A binder for acyl-coenzyme A thioesterase 13 faces a mixed surface, where helix, strand and loop lie together and nonpolar side chains sit among polar and charged ones. It must bury the former without leaving the latter stripped of water and short of partners. The binder here is a nanobody, numbered sequentially along its chain. All structures and all effects of sequence changes are computed predictions, not measurements.

Target sequence: MEWQMEEEEDQEVTLVSAAPEKVICEMKVEEQHANKTGTLHGGLTATLVDSISTMALLCSERGLPGVSVDMNITYMSPAKIGEEIVITAQILKQGRTLAFATVDLTNKATGKLIAQGRHTKHLGN

Starting nanobody: QVQLQESGGGLVQAGGSLRLSCAASGSLSSNAFMGWYRQAPGKQREFVAISTPLFKLIAGSVKGRFTISRDNAKNTVYLQMNSLEPEDTAVYYCNVKEGSTKYWGQGTQVTVSA

Modelled complex:
């Protein structure tokens, strides 16, 4: 099973709140988001970590998206079709050239941690 | 460089619909983020929607009423605005982010009358 990247049933992530170093989004897991076992595809989780942590950087005063240096993801529990997840990105530190972020994916109904990512980005000069 | 041309704004009655378009001239990567922000009089510019290569991000305040779409062949992003409310009155700005570069359009006025 591969994740659909084309138009049609485009994934829609809802921005719940945006602050200079913290972004909270929500998404409902639907059939196009899932692997063969009916759970959120790990590749999409990685994409959310990358993109939502980048959004948190864009909300900062400096506002640069940067480029990825390192991304680490720990997958802890599945998210099934029909469940809603909360995606919380936080900037842990933003220096002149590097930014360090975390992104937590949690089940909206239970609060259970689905996955946690760490993302280090180079901001350029 | 890249220039952005917005269109589709105007005056509409509450409950109506408008479709905004933003065409980017020049060479733009399909990996660029393209989206919309808006600014009402006396308020700060706020996020409305953004299209990324793999998903769309939309503000909670317009979810279910606004839809963002993108035509990569034309380097154009669209904002379909349905069920418009007077509170949606604002100047809508197209925004494109590619690498470390951000581009802004000049804005298009949307006015929703009661």
């Amino acid at each position: 099973m591969e994740w659909q990247m084309e138009e049609e049933e485009d994934q829609e992530v809802t921005l719940v709140s945006a602050a200079p170093e913290k972004v909270i989004c929500e998404m409902k897991v639907e059939e196009q988001h899932a692997n063969k076992t009916g759970t959120l595809h790990g590749g999409l989780t990685a994409t959310l970590v990358d993109s939502i942590s980048t959004m948190a950087l864009l909300c900062s005063e400096r506002g640069l998206p940067g480029v990825s240096v390192d991304m680490n993801i720990t997958y802890m529990s599945p998210a099934k079709i029909g469940e809603e997840i909360v995606i919380t990105a936080q900037i842990l530190k933003q220096g002149r050239t590097l930014a360090f972020a975390t992104v937590d994916l949690t089940n909206k109904a239970t609060g259970k941690l689905i996955a946690q990512g760490r993302h280090t980005k180079h901001l350029g000069n | 460089q890249v220039q952005l041309q917005e269109s589709g704004g105007g005056l509409v009655q509450a409950g109506g619909s408008l479709r905004l378009s933003c065409a980017a001239s020049g060479s733009l990567s399909s990996n660029a983020f393209m989206g919309w922000y808006r600014q009402a009089p006396g308020k700060q510019r706020e996020f409305v929607a953004i299209s990324t290569p793999l998903f769309k991000l939309i503000a909670g305040s317009v979810k279910g009423r606004f839809t963002i779409s993108r035509d990569n062949a034309k380097n154009t992003v669209y904002l379909q605005m349905n069920s418009l409310e007077p509170e949606d009155t604002a100047v809508y700005y197209c925004n494109v982010k590619e690498g470390s570069t951000k581009y802004w359009g000049q804005g298009t006025q949307v006015t929703v009358s009661a």

Each mutant is made from, and compared with, the best design so far, called the template. The starting template has no reliably predicted binding position.

## G99V

The first change adds a branched side chain to CDR3, where G99 has no contacts that can be assigned. The mutant ranks about the same and is set aside. Its placement remains uncertain, so it says little about valine here.

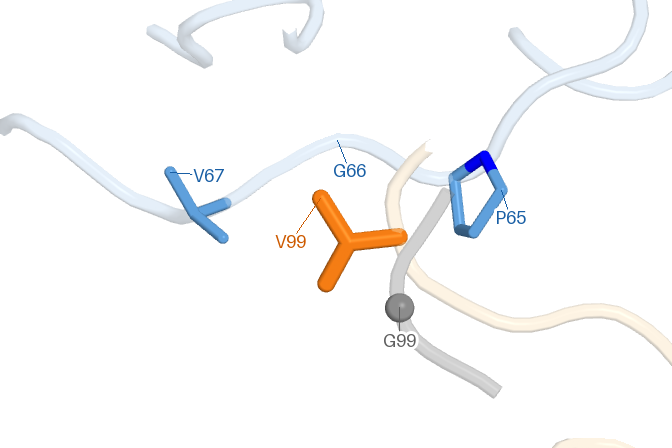
G99V beside target P65, G66 and V67, with the old side chain gray, the new one orange and target residues blue. Dashes in these pictures mark polar contacts in a single prediction; only those that persist from model to model count as bonds in the text.

## F55T

In CDR2, F55 likewise has no dependable partner. With threonine, the modelled interface improves, and this mutant becomes the template. The nanobody now has a defined position, with its T55 packing against and hydrogen bonding to S51 on a target helix. A small side chain probably fits where the ring cannot.

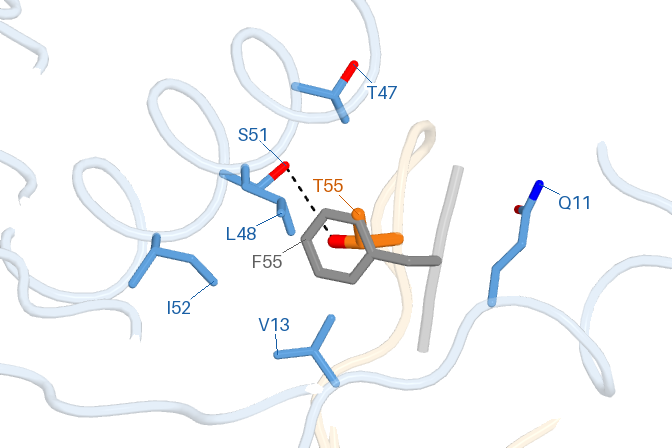
F55T near target V13, L48 and S51.

## A59G and K102R

A59 in CDR2 grazes target L15, while K102 in CDR3 hydrogen bonds to the backbone of target R62 and lies against G63. Changing both puts the mutant behind in the prediction. It cannot be placed reliably, and either glycine's flexibility or arginine's different shape could be responsible.

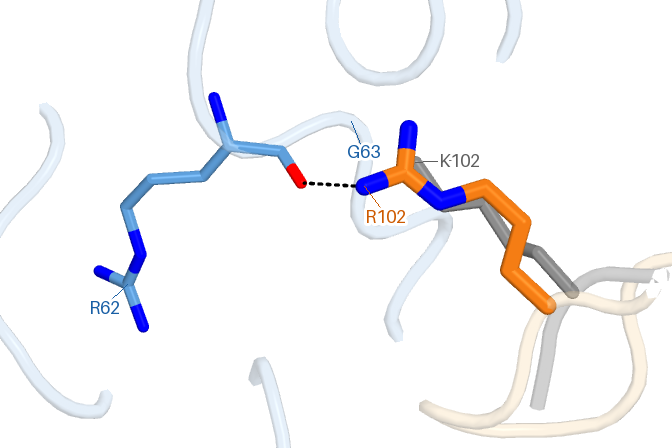
K102R beside target R62 and G63.

## T52S and T55G

Both CDR2 threonines meet target S51, T52 faintly and T55 through packing and a hydrogen bond. Computed binding goes down sharply when they are trimmed, and the defined position is lost. Glycine cannot supply the side-chain contacts of T55, a plausible cause, although T52S may contribute.

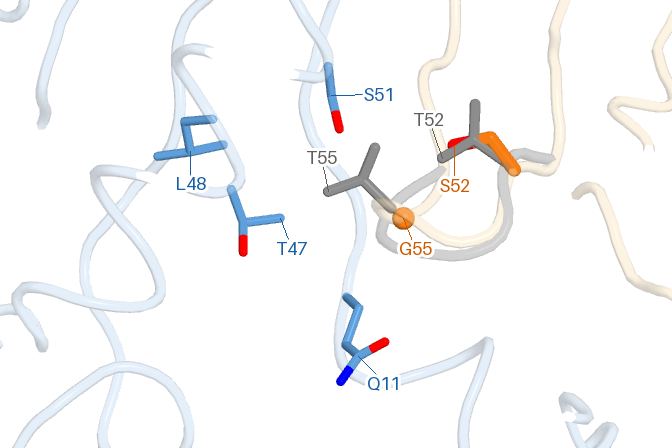
T55G and T52S, laid onto the template's pose, near target T47, L48 and S51.

## L57R

L57 in CDR2 rests on target I52 and M55. Arginine here is expected to reduce affinity. No dependable arrangement remains, probably because a charged group is poorly accommodated against these nonpolar side chains.

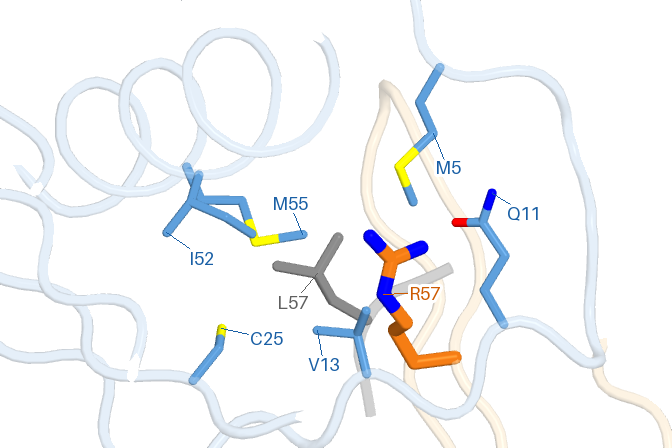
L57R among target V13, I52 and M55.

## L54Y

The nanobody's L54, also in CDR2, lies against target T47. Tyrosine leaves the ranking essentially unchanged and is not kept. It meets the same threonine, suggesting that the ring and hydroxyl find little more to do.

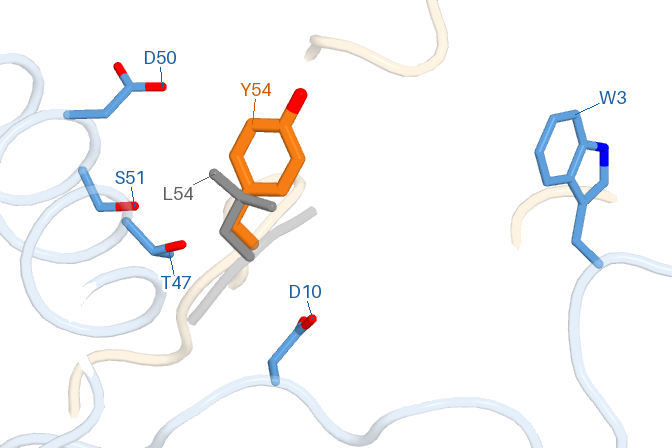
L54Y near target T47, D50 and S51.

## F33V and K102T

F33 in CDR1 covers target T54 and L58, and K102 reaches target R62 and G63. The double mutant ranks worse. Its position is again uncertain; both replacements are shorter and may fall short of their partners.

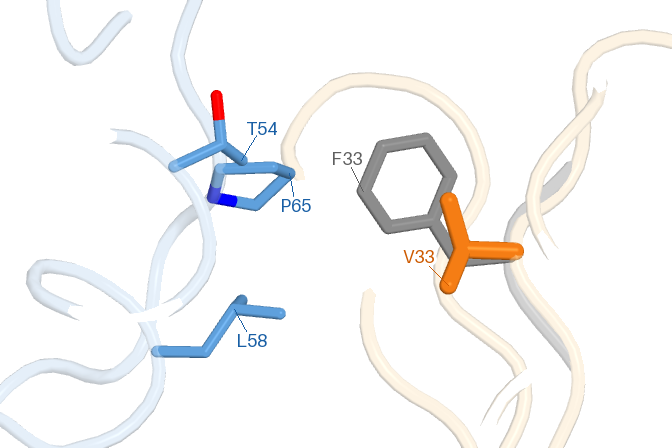
F33V, laid onto the template's pose, near target T54, L58 and P65.

## P53L and G99V

P53 in CDR2 has no consistent contact, and G99 only brushes target P65. This pair comes out ahead in the prediction and is carried forward. The new V99 packs against target G66 and V67, while L53 just reaches target D10. Nanobody L54 gains a backbone hydrogen bond with target Q11, and K102 now lies on target L64. Valine may help once the nanobody is anchored, or removing proline may free CDR2 to pair with the target's strand; the two effects cannot be separated.

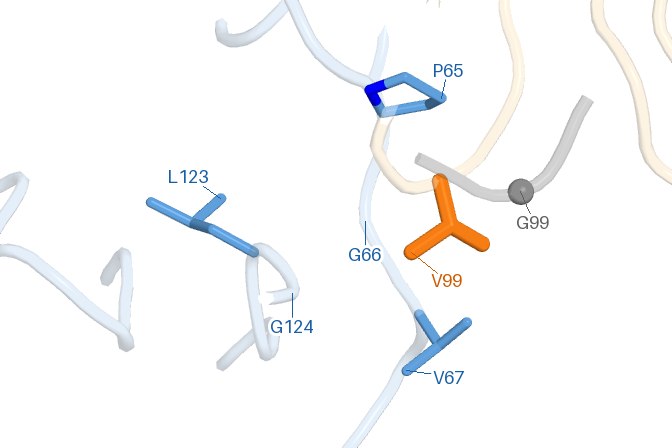
G99V against target P65, G66 and V67.

## F33V and T55Q

F33 now spans target T54, L58 and P65, and T55 retains its bond to target S51. With valine and glutamine, the modelled interface deteriorates. The nanobody shifts, leaving V33 on target L58 alone and Q55 on target M55. New framework contacts, including a salt bridge from R45 to target E61, apparently do not compensate for the lost packing and the broken backbone bond to target Q11.

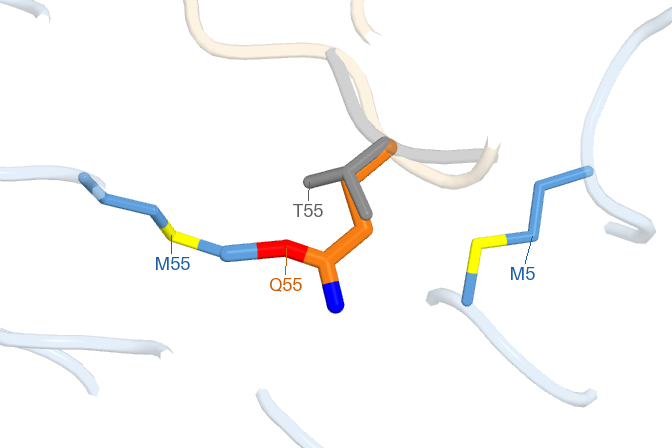
T55Q near target M5 and M55, with the template laid onto the new pose.

## F33V and E98Q

Here the replacement of F33 is paired with a change to E98 in CDR3, which skims target L64 and P65. Computed binding goes down. Q98 keeps those faint contacts, but V33 retains only P65 of the ring's partners. Lost aromatic packing is the likelier explanation, though removing the charge could also matter.

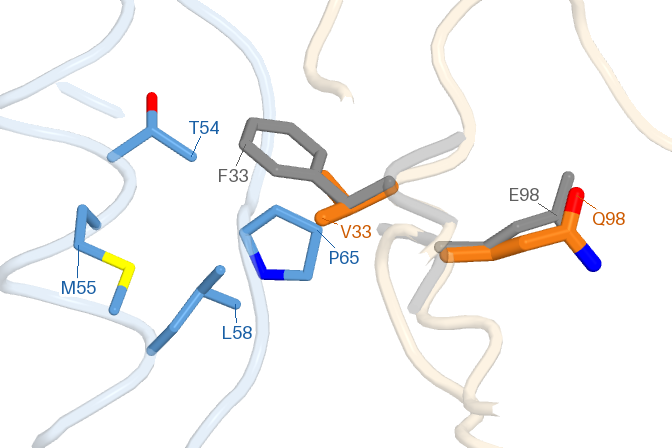
F33V and E98Q near target T54, L58 and P65.

## L54T and S100L

Nanobody L54 contacts target M5 and shares a backbone bond with Q11, while S100 in CDR3 hardly reaches target L64. The prediction scarcely moves, so the template stands. The new T54 preserves the bond and meets target T47, L100 remains peripheral, and V99 loses target V67. Neither changed side chain appears critical.

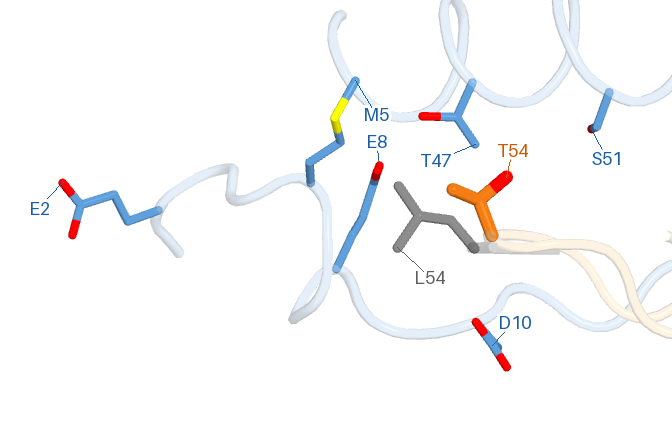
L54T near target M5, D10 and T47.

## T55Y and S100D

These changes replace T55, bonded to target S51, and the lightly engaged S100. The mutant falls behind in the prediction. Y55 still touches S51 but without the hydrogen bond, and D100 makes only glancing contacts. The nanobody moves, and its L54 and K56 lose their backbone bonds to target Q11. As with phenylalanine, a ring at 55 may be too bulky, although the aspartate's effect is not isolated.

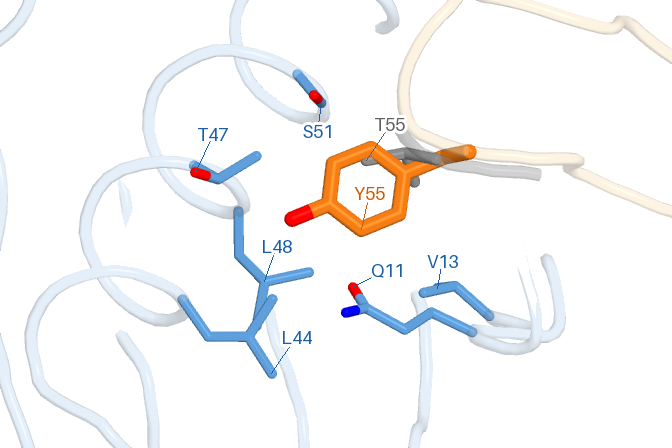
T55Y near target Q11, L48 and S51.

## I58T and V99Y

I58 in CDR2 packs on target E12 and forms backbone bonds with V13 and L15; V99 lies on target G66 and V67. The combination is expected to reduce affinity. Y99 adds a backbone bond to target G66 and reaches G124, but the nanobody shifts, T58 is barely engaged, and CDR2 loses its backbone bonds to target Q11, V13 and L15. The strand pairing seems to be worth more than the added CDR3 contacts.

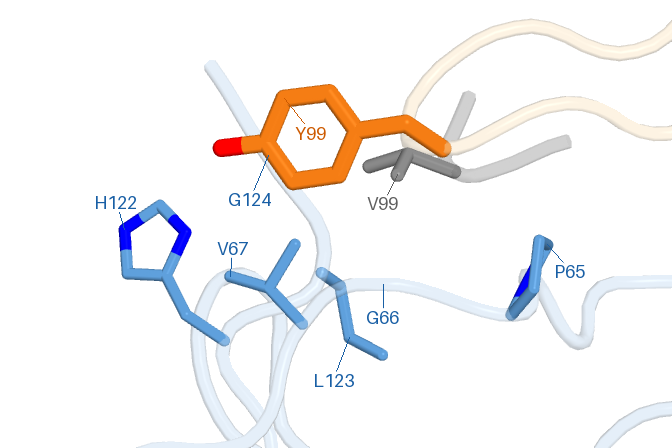
V99Y near target G66, V67 and G124.

## T55V and K97R

T55 hydrogen bonds to target S51, and K97 in CDR3 rests against target L58 and P65. With both changed, the modelled interface improves greatly, giving a new template. V55 packs on target V13 as well as S51, so the hydroxyl is dispensable in this setting. R97 keeps the lysine's packing and hydrogen bonds to the backbone of target L58 and G63. Nanobody G60 and K102 also gain bonds to the backbone of target L15 and R62, respectively. Closer nonpolar packing and arginine's multiple hydrogen-bond donors may both contribute.

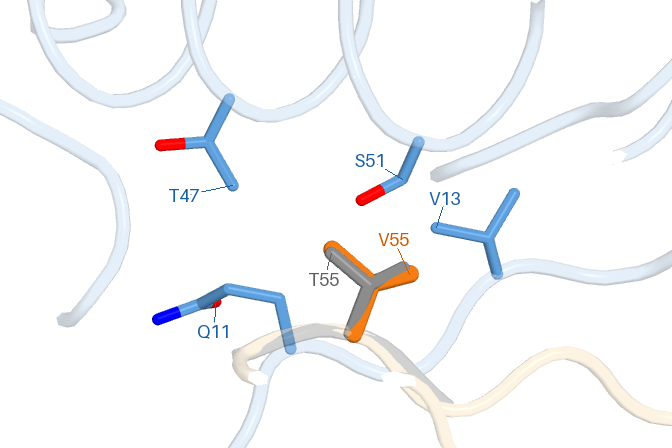
T55V near target V13 and S51.

## T52I

Nanobody T52 makes only slight contact with target S51. Isoleucine ranks better and is retained. It packs across target S51, T54 and M55, and its backbone hydrogen bonds to S51. Nanobody L53 gains target D50, and L57 gains target V13 and L15, while contacts from F33 to target L58 and from L54 to target T47 weaken. The larger nonpolar side chain probably fills spare room along the helix.

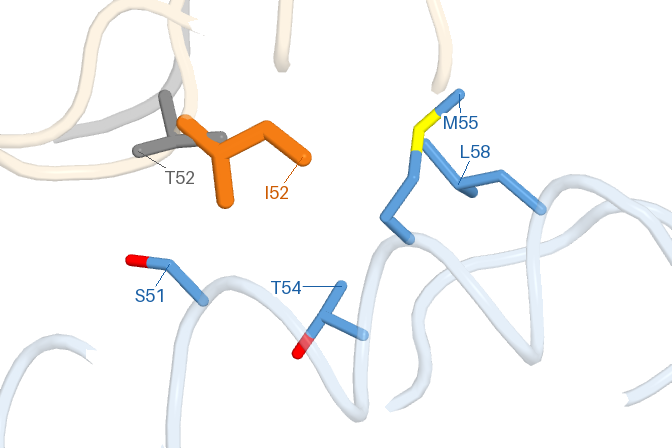
T52I against target S51, T54 and M55.

## L54S and L57I

Nanobody L54 now only brushes target Q11 and T47, whereas L57 contacts target V13, L15, C25 and M55. The mutant comes out ahead in the prediction and is kept. S54 stays lightly engaged, I57 packs on target V13, I52 and M55, and V55 gains target L48, although nanobody I52 loses its backbone bond. The contacts do not clearly explain the gain or assign it to either change.

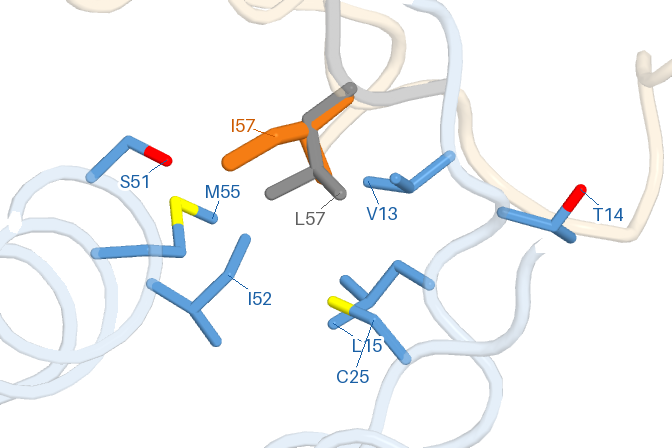
L57I among target V13, I52 and M55.

## What the predictions favor

The best design overall carries T52I, P53L, L54S, F55V, L57I, K97R and G99V. It ranks far better than the start, and its interface is predicted with confidence.

Final nanobody: QVQLQESGGGLVQAGGSLRLSCAASGSLSSNAFMGWYRQAPGKQREFVAISILSVKIIAGSVKGRFTISRDNAKNTVYLQMNSLEPEDTAVYYCNVREVSTKYWGQGTQVTVSA

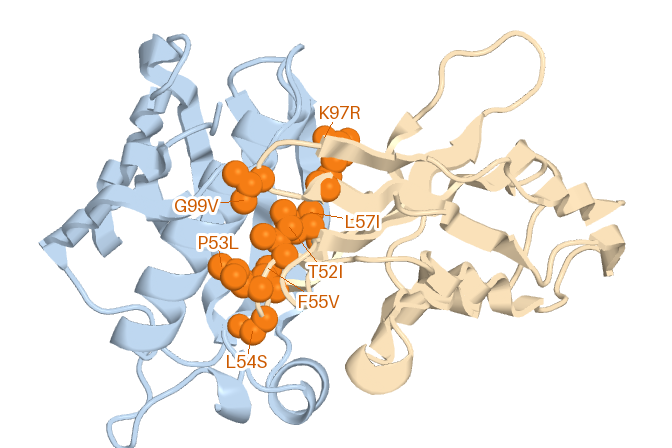
The final complex, with the target pale blue, the nanobody pale orange and side chains differing from the start as orange spheres.

The predictions favor a CDR2 that pairs with the target's strand, through backbone bonds from nanobody K56 and I58 to target Q11, V13 and L15. Beside this pairing, branched nonpolar side chains at nanobody positions 52, 55 and 57 cover target V13 and the helix from L48 to M55, with L53 alongside. Position 54 tolerates varied side chains. Framework F47 adds packing on target L15 and M55, and K63 hydrogen bonds to target T14.

At the target loop from R62 to V67, the favored arrangement uses long, basic donors at nanobody positions 97 and 102 to reach the backbone, with V99 and the ring of F33 providing packing. A positive charge at 57 and bulk at 55 are best avoided. Glycine at 55, valine at 33 and threonine at 58 also look unfavorable, though each appears only in paired changes. Above all, the predictions disfavor new contacts gained at the expense of the strand pairing.